# Side-chain replacements in a minibinder against a DUF5678 domain-containing protein

The target was a DUF5678 domain-containing protein from Methanosarcinaceae.

Target sequence: MNFDTGDNVKLEQTDKESIMKIVAARYFTNQNWKWINLKSEINKIYKAYDELNEQYNAYPYMSRDWYVANSATKNIHMCEKWNELKELMGFLESYAQHFDFMVKNGDEKFFCIISDNSELSSDQKNAIDIARKSQYKIYEFNMQVPDEVAFEISQL

Starting minibinder sequence: MRRPIPRLSYDLGSSDDERSRSAVDAAYDALVAAARRPSRGVTVTVREDDDGTITIEILAYERER

Predicted structure:
Amino acid sequence: MNFDTGDNVKLEQTDKESIMKIVAARYFTNQNWKWINLKSEINKIYKAYDELNEQYNAYPYMSRDWYVANSATKNIHMCEKWNELKELMGFLESYAQHFDFMVKNGDEKFFCIISDNSELSSDQKNAIDIARKSQYKIYEFNMQVPDEVAFEISQL
Amino acid sequence: MRRPIPRLSYDLGSSDDERSRSAVDAAYDALVAAARRPSRGVTVTVREDDDGTITIEILAYERER
């Protein structure tokens, strides 16, 4: 909320997306839901592998798939079975950039896309279709962030 | 003339990490504090880096005469 009569602060689209992530993560936390910022956590795992591989010149006894699955077991606590996690990580390698969070509420797990009523891209629609074929649930967290600093925070 | 507020950085990784949960609360409180400032010309930049770090930069300037 802006009470000044002067120029308002303008927000770029990337600024709006980051604000929406903060608000969504706070909402999930207040619900006692588990959540993972997918791009962040998946990128950390692959970056760590690339740094290790560079350091050890393609470490001869460690496959990328094994390293990623082992790291995901330690850093992504969304699956109880190793084969389930391996399948999840295989899906996320190709499609994680199209989802903002993975969220868990008790036994229910879902991917979350944060949106402001914009039309989903064809790539996102394809990723959603593939996720559904793999029996993943996908939810949309919809909110509006104004172009100016006068914040209105709402759950959708 | 007022000086820019220093950058604040927050890592939004996962709910299993207490640092991530604390960062979410701190980032949210920083956004609310920025929205309540009674100064004209406030510029707020919020961005997420590839590693999940969220940087909030709040610049406030004196009103022009």
């Amino acid at each position: 909320m802006n009470f000044d009569t002067g120029d308002n602060v303008k927000l770029e689209q990337t600024d709006k997306e980051s604000i929406m992530k903060i608000v969504a993560a706070r909402y999930f936390t207040n619900q006692n839901w588990k959540w993972i910022n997918l791009k962040s956590e998946i990128n950390k795992i692959y970056k760590a592998y690339d740094e290790l591989n560079e350091q050890y010149n393609a470490y001869p006894y460690m496959s990328r798939d094994w390293y990623v699955a082992n790291s995901a077991t330690k850093n992504i606590h969304m699956c109880e079975k190793w084969n389930e996690l391996k399948e999840l990580m295989g899906f996320l390698e190709s499609y994680a950039q199209h989802f903002d969070f993975m969220v868990k509420n008790g036994d229910e797990k879902f991917f979350c896309i944060i949106s402001d009523n914009s039309e989903l891209s064809s790539d996102q629609k394809n990723a959603i279709d593939i996720a559904r074929k793999s029996q993943y649930k996908i939810y949309e967290f919809n909110m509006q962030v104004p172009d100016e600093v006068a914040f209105e925070i709402s759950q959708l | 003339m007022r000086r820019p507020i220093p950058r604040l950085s927050y890592d939004l990784g996962s709910s299993d990490d207490e640092r991530s949960r604390s960062a979410v609360d701190a980032a949210y409180d920083a956004l609310v504090a920025a929205a309540r400032r009674p100064s004209r010309g406030v510029t707020v930049t919020v961005r997420e880096d590839d590693d999940g770090t969220i940087t909030i930069e709040i610049l406030a300037y004196e009103r022009e005469r």

All structures and binding effects described here were computed, and however plausible, they remain unmeasured predictions.

1. The mutant combining L12->S and E48->R scored below the starting design and was set aside. Binder L12, in a loop, had made a backbone hydrogen bond to target N37. Binder E48, in strand 2, had formed a salt bridge with target K21 and hydrogen bonds to S18 and N37. The mutant could not be placed reliably on the target. Arginine may have been repelled by the lysine, but the loss of the leucine could also have contributed.

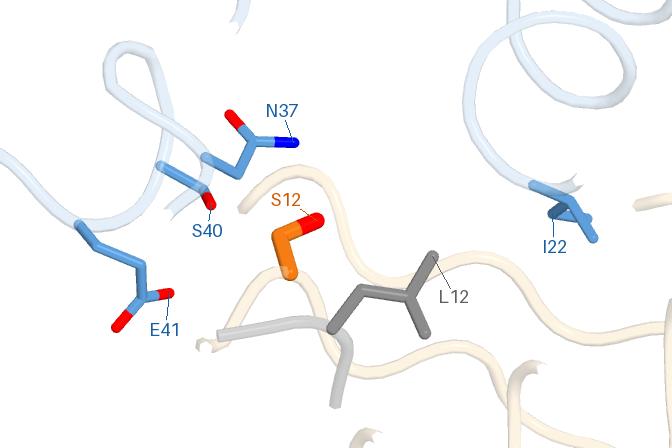
L12->S beside target I22, N37, S40 and E41, with the old side chain gray, the new one orange and the target's residues blue. Here and below, any dashes link polar atoms that lie close in one sampled model; the text follows the consensus of the predictions, so the two can differ.

2. The replacement A35->L, in helix 1, was expected to enhance affinity greatly, and this mutant became the best design so far. The alanine had rested against target F151, whereas the leucine reached V9 and V149. A longer nonpolar side chain probably filled this hydrophobic patch more completely. Elsewhere, binder Y28 gained packing against target I22 and binder D49 a backbone hydrogen bond to target K39, while binder S14 lost contact with target I36.

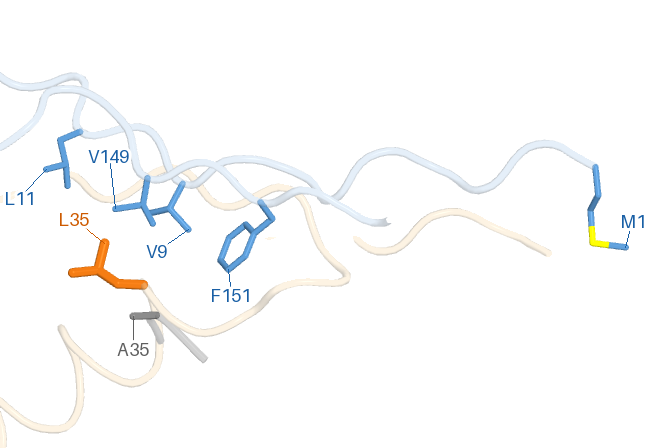
A35->L with target V9, L11, V149 and F151.

3. With P6->A in strand 1 and V42->Q in strand 2, the modelled interface improved, and both replacements were carried forward. Position 6 had no persistent contact before or after. Binder V42 had packed against target V9 and shared a backbone hydrogen bond with K10, but the glutamine made no lasting contact, and binder L35 also loosened from V9. Two salt bridges appeared, from binder D11 to target K44 and from binder R40 to target D4. These may have outweighed the losses, although neither replacement could be credited individually.

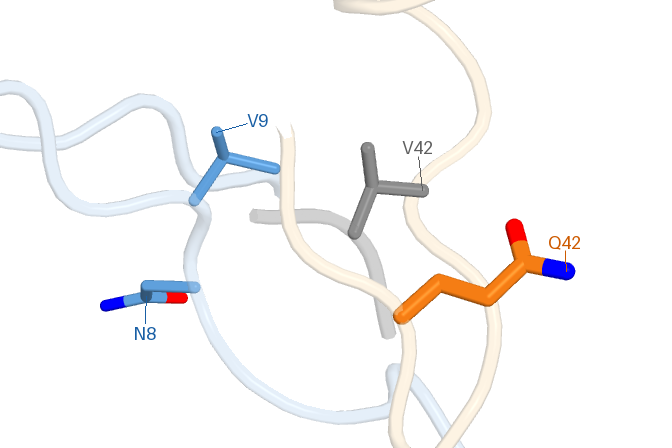
V42->Q near target N8 and V9.

4. The pair L35->M and R47->H was computed to be unfavorable relative to the best design so far. The helix residue L35 had by now only grazed target V9, L11 and V149, and methionine packed more definitely against the latter two. In strand 2, arginine and histidine at position 47 both lay at the fringe of target S18. The contacts did not account for the decline, which could have come from either replacement.

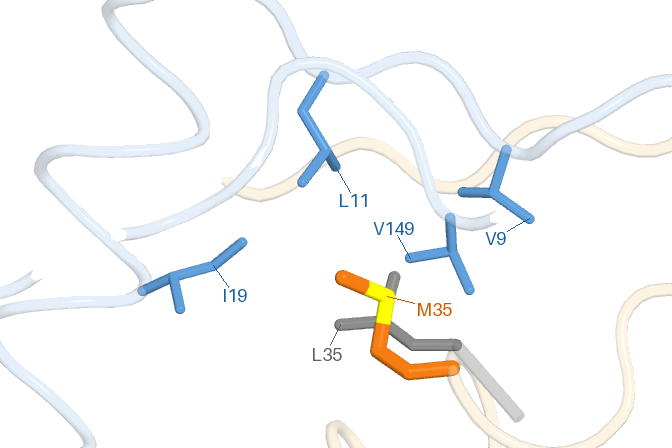
L35->M among target V9, L11, I19 and V149.

5. Together, S14->Y in the loop and V46->Q in strand 2 were predicted to be severely damaging. Binder S14 had only skirted the target around W35 and I36. Binder V46 had been more closely engaged, packing against target S18 and I19 and making a backbone hydrogen bond to D15. No dependable binding arrangement emerged for the mutant. A polar amide may have been a poor substitute for valine against I19, or the bulky tyrosine may have crowded the loop.

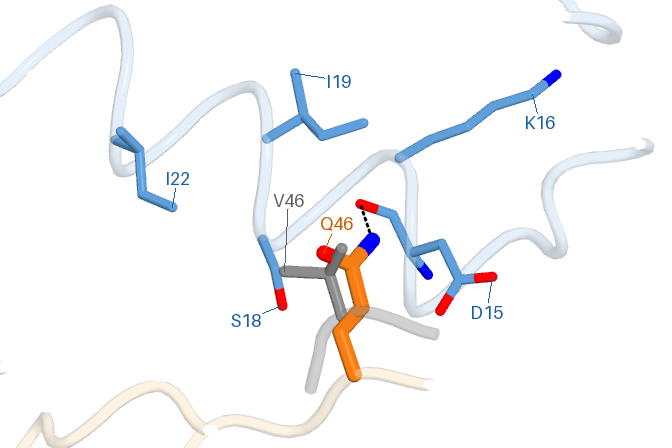
V46->Q with target D15, S18, I19 and I22.

6. The single replacement V46->H scored far below the best design so far. Again the binder had no well-defined position on the target, so the valine's contacts with target D15, S18 and I19 had no identifiable successors. This time the loss belonged to position 46 alone. The site probably called for an aliphatic side chain, and valine's branching at the beta carbon also suits a strand better than histidine's polar ring does.

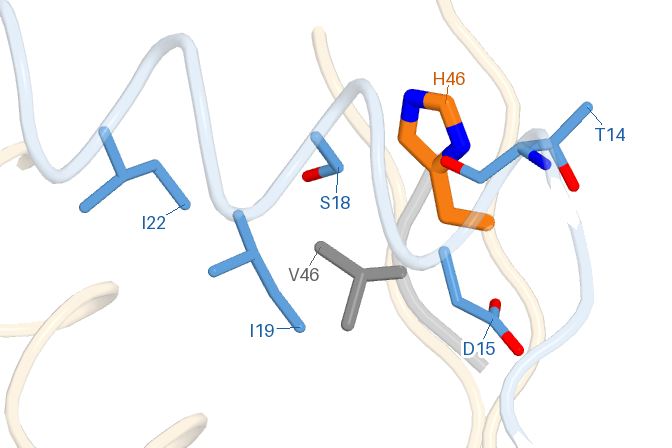
V46->H with target D15, S18, I19 and I22.

7. On making E48->Y in strand 2, the modelled interface deteriorated sharply. Tyrosine kept the hydrogen bonds to target S18 and N37 and packed against both residues as well as K21. Being uncharged, however, it could not preserve the salt bridge to K21, and the bridge from binder D11 to target K44 disappeared too. Broader packing apparently did not make up for the missing negative charge.

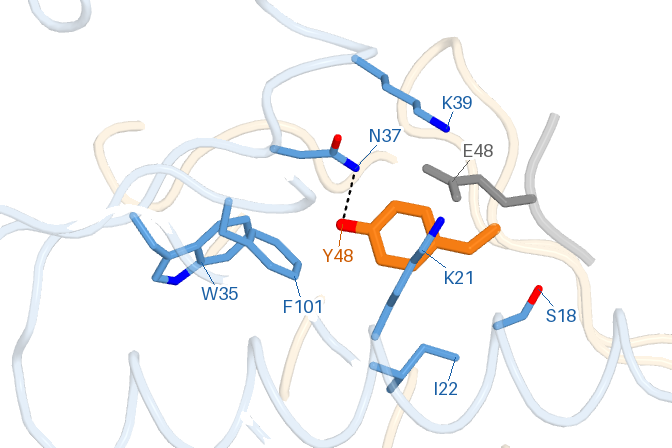
E48->Y with target S18, K21, N37 and K39.

8. V44->T, also in strand 2, was expected to reduce affinity substantially. The valine had packed against target V9, which the threonine scarcely reached. The two side chains have nearly the same shape, with a hydroxyl in threonine standing in for a methyl group. The likely cost was therefore chemical: a hydroxyl gives up favorable contact with water and gets no hydrogen bond in return from a valine side chain.

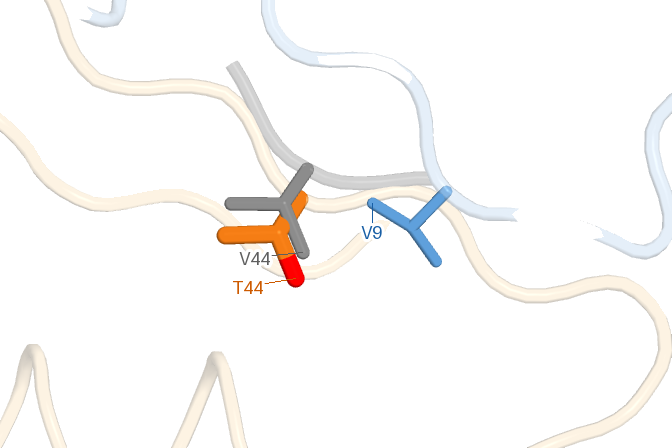
V44->T opposite target V9.

9. The mutant carrying L12->Q in the loop and Y28->F in helix 1 was computed to be highly unfavorable. Binder L12 had packed against target I22 in addition to its backbone hydrogen bond to N37, and binder Y28 had lain against target I22 and R26. The mutant's placement was too uncertain to assign new contacts. Glutamine made a nonpolar contact site polar, whereas phenylalanine removed only a hydroxyl. The former seemed the likelier cause, but the two were not separated.

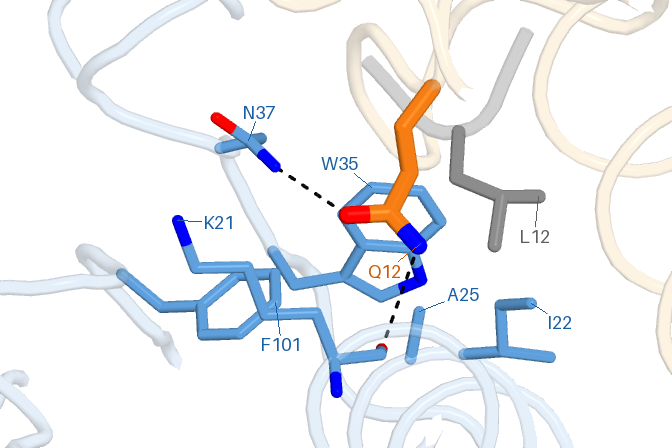
L12->Q with target K21, I22, A25, W35 and N37.

10. E48->Q was predicted to be very damaging. Glutamine retained the strand's backbone hydrogen bond to target S18, but an ordinary hydrogen bond to K21 took the place of the salt bridge, and the bond to N37 was lost. The salt bridges from binder D11 and R40 also vanished. Because glutamine closely matches glutamate in size, this mutant gave the clearest indication that charge mattered here, in agreement with the arginine and tyrosine mutants.

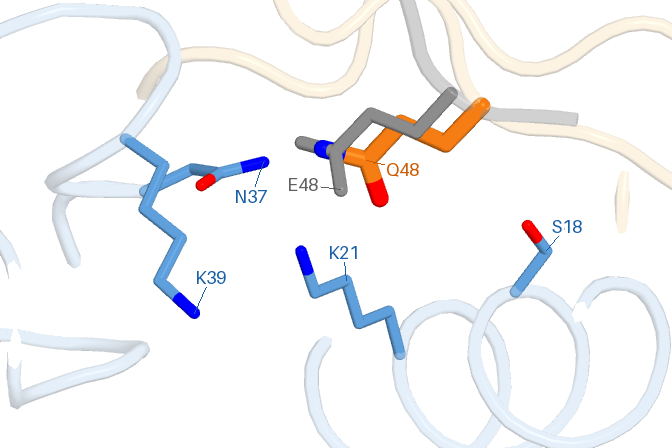
E48->Q with target S18, K21, N37 and K39.

11. L35->V, in helix 1, scored well below the best design so far, by a wide margin. Leucine had made glancing contact with target V9, L11 and V149, whereas valine brushed only V149, and binder D11 lost its salt bridge. Like the original alanine, valine was probably too short to span the patch, and it is also less favorable in a helix. Length was perhaps not the whole requirement, since the mutant containing methionine had also fallen short.

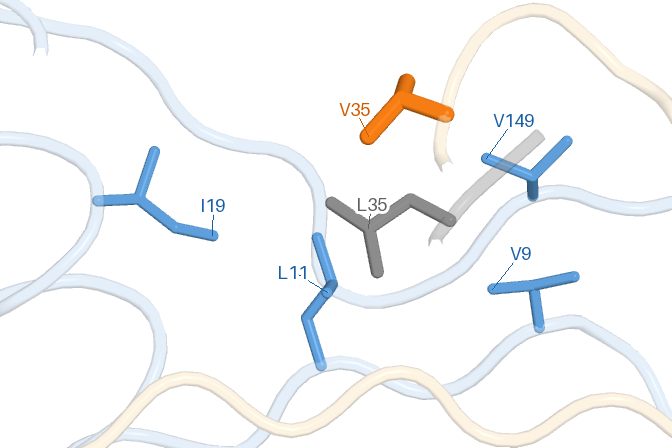
L35->V among target V9, L11, I19 and V149.

12. Combining L12->F in the loop with V24->I in helix 1 was expected to reduce affinity greatly. Phenylalanine kept the leucine's contacts with target I22 and N37 and added one with A25. Isoleucine still packed against target A25 and R26 but lost the valine's contact with W35, while binder A27 came away from target I22. Two enlarged side chains meeting at A25 may have crowded one another, though either could have been responsible alone.

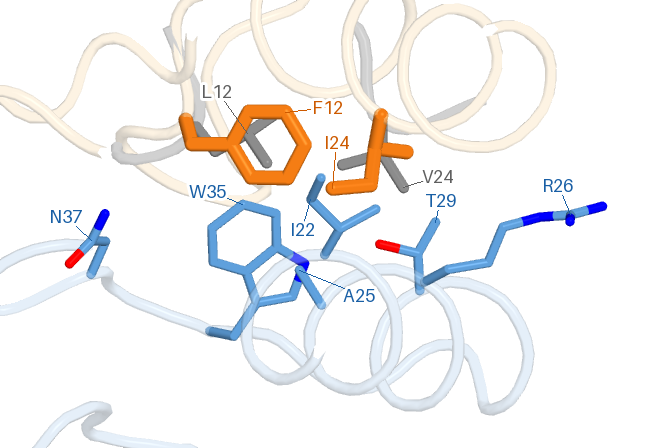
L12->F and V24->I with target I22, A25, R26, W35 and N37.

13. The replacement Y28->A, in helix 1, was predicted to be tolerated, with essentially no change, and was not adopted. Alanine maintained contact with target R26 but gave up the tyrosine's packing against I22. The aromatic ring thus appeared dispensable, perhaps because binder L12 and I54 also lay against I22. This added to the suspicion that L12->Q had been the main liability in mutant 9, without proving it.

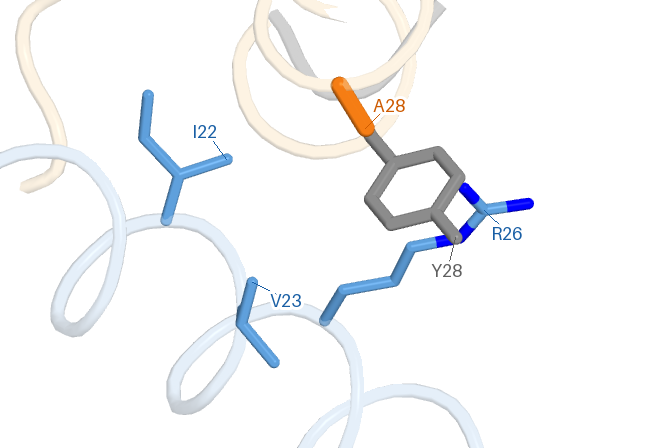
Y28->A beside target I22, V23 and R26.

14. With D16->N in the loop and G52->K in strand 3, the modelled interface deteriorated. The aspartate had been loosely associated with target K34 and H77, and the asparagine lay just within reach of N75. Lysine packed against target S40, which the glycine had hardly contacted. Binder V46 gained a backbone hydrogen bond with target D15, but binder D11 and R40 lost their salt bridges. Both replacements made the binder more positive, which may have been unhelpful near the target's lysines.

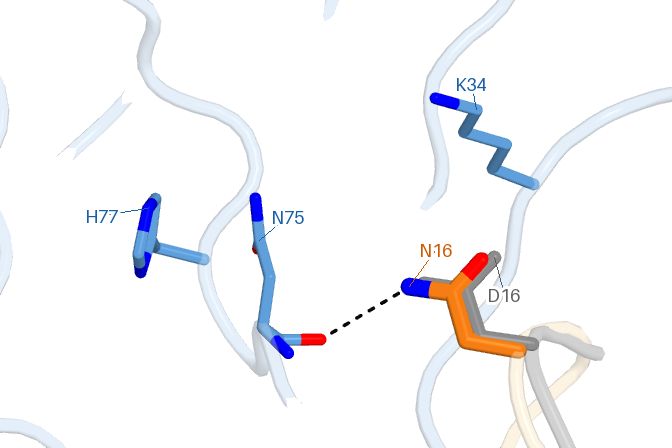
D16->N near target K34, N75 and H77.

15. The loop replacement S15->G was predicted to be advantageous, and this mutant became the best design so far. Serine had packed against target K34 and W35 and made hydrogen bonds to the W35 backbone. Glycine kept only the bond between the two backbones. Elsewhere, binder R21 gained packing and a hydrogen bond at target T29, and binder L31 packed against target I22, while binder A27 lost that contact and binder D11 its salt bridge. The flexibility of glycine may have let the loop hold its backbone pairing while helix 1 settled more favorably.

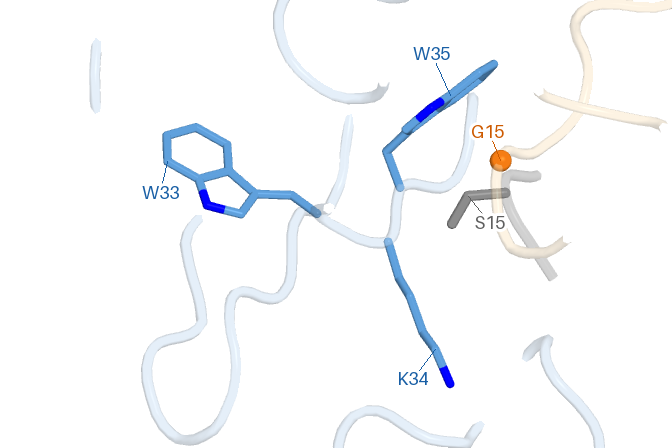
S15->G alongside target W33, K34 and W35.

16. P38->Q, in the loop after helix 1, was computed to be strongly unfavorable. Proline had packed against target F151, whereas glutamine lay against V9 instead. The nearby binder G41 lost its backbone hydrogen bond to target D7, although binder S14 regained contact with target I36. Proline probably served two purposes, offering a nonpolar ring to the aromatic side chain and holding the loop in shape.

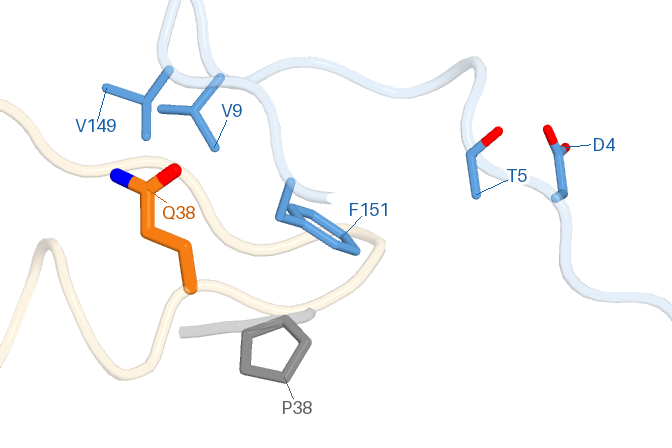
P38->Q with target D4, V9, V149 and F151.

17. The mutant with S39->A in the same loop and V46->I in strand 2 scored about level with the best design so far and was not kept. Alanine lost the serine's marginal contacts with target G6 and D7. Isoleucine preserved the backbone hydrogen bonds to target D15 and S18 and the packing against S18 and I19, and added packing against D15. Elsewhere, binder L12 lost its hydrogen bond to target N37. Unlike glutamine and histidine, isoleucine shares valine's nonpolar, beta-branched character, which probably explained why it was accommodated.

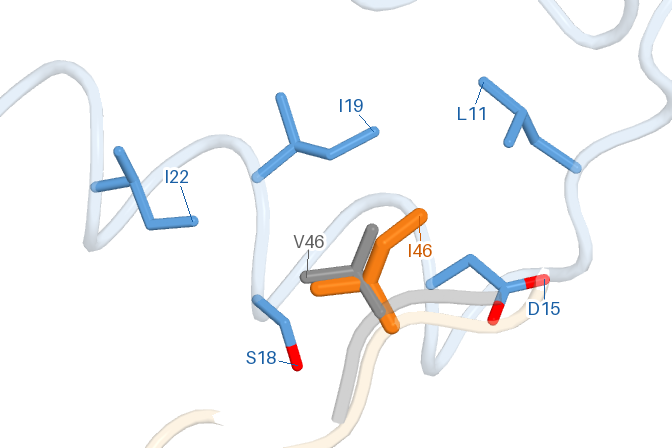
V46->I with target L11, D15, S18, I19 and I22.

18. T45->S, in strand 2, was expected to leave affinity virtually unchanged and was not adopted. Threonine and serine each made only slight contact with target D15. Although flanked by two sensitive valines, this position apparently contributed little, as befits a strand in which successive side chains point in opposite directions.

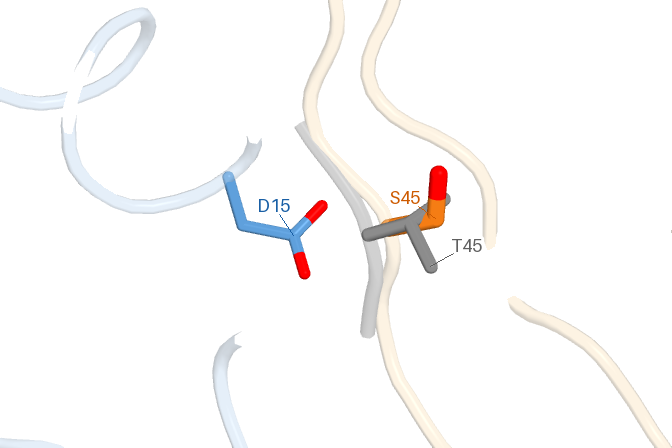
T45->S near target D15.

The best design overall was mutant 15, which carried P6->A, S15->G, A35->L and V42->Q. It scored far above the starting design, and its interface was predicted with confidence.

Final minibinder sequence: MRRPIARLSYDLGSGDDERSRSAVDAAYDALVAALRRPSRGQTVTVREDDDGTITIEILAYERER

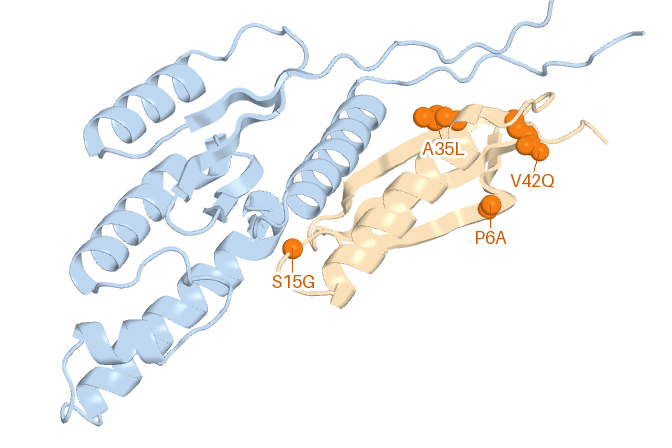
The final complex, with the target pale blue, the binder pale orange and the side chains that differ from the start shown as orange spheres.

The predictions favored a binder that covered the target's nonpolar surface with closely fitted side chains. Leucine was the best residue tried at binder position 35, near target V9, L11 and V149. Valine suited position 44 against target V9, and proline suited position 38 against target F151. Position 46, against target S18 and I19, favored valine and appeared to accept isoleucine. Binder L12, V24, L31 and I54 covered the target helix from I19 to R26, although L12 and V24 were varied only alongside other replacements and L31 and I54 not at all.

Among the polar interactions, the predictions most clearly favored glutamate at binder position 48, paired with target K21. The binder loop containing L12, G13 and G15 made backbone hydrogen bonds to target W35 and N37, with glycine preferred over serine at position 15. Salt bridges from binder D16 to target K74 and from binder R40 to target D4 completed the final model, but their separate value was not established. Binder positions 28 and 45 accepted smaller side chains. The changes to avoid, by these predictions, were polar side chains at positions 38, 44 and 46, a short side chain at position 35, and loss of the negative charge at position 48.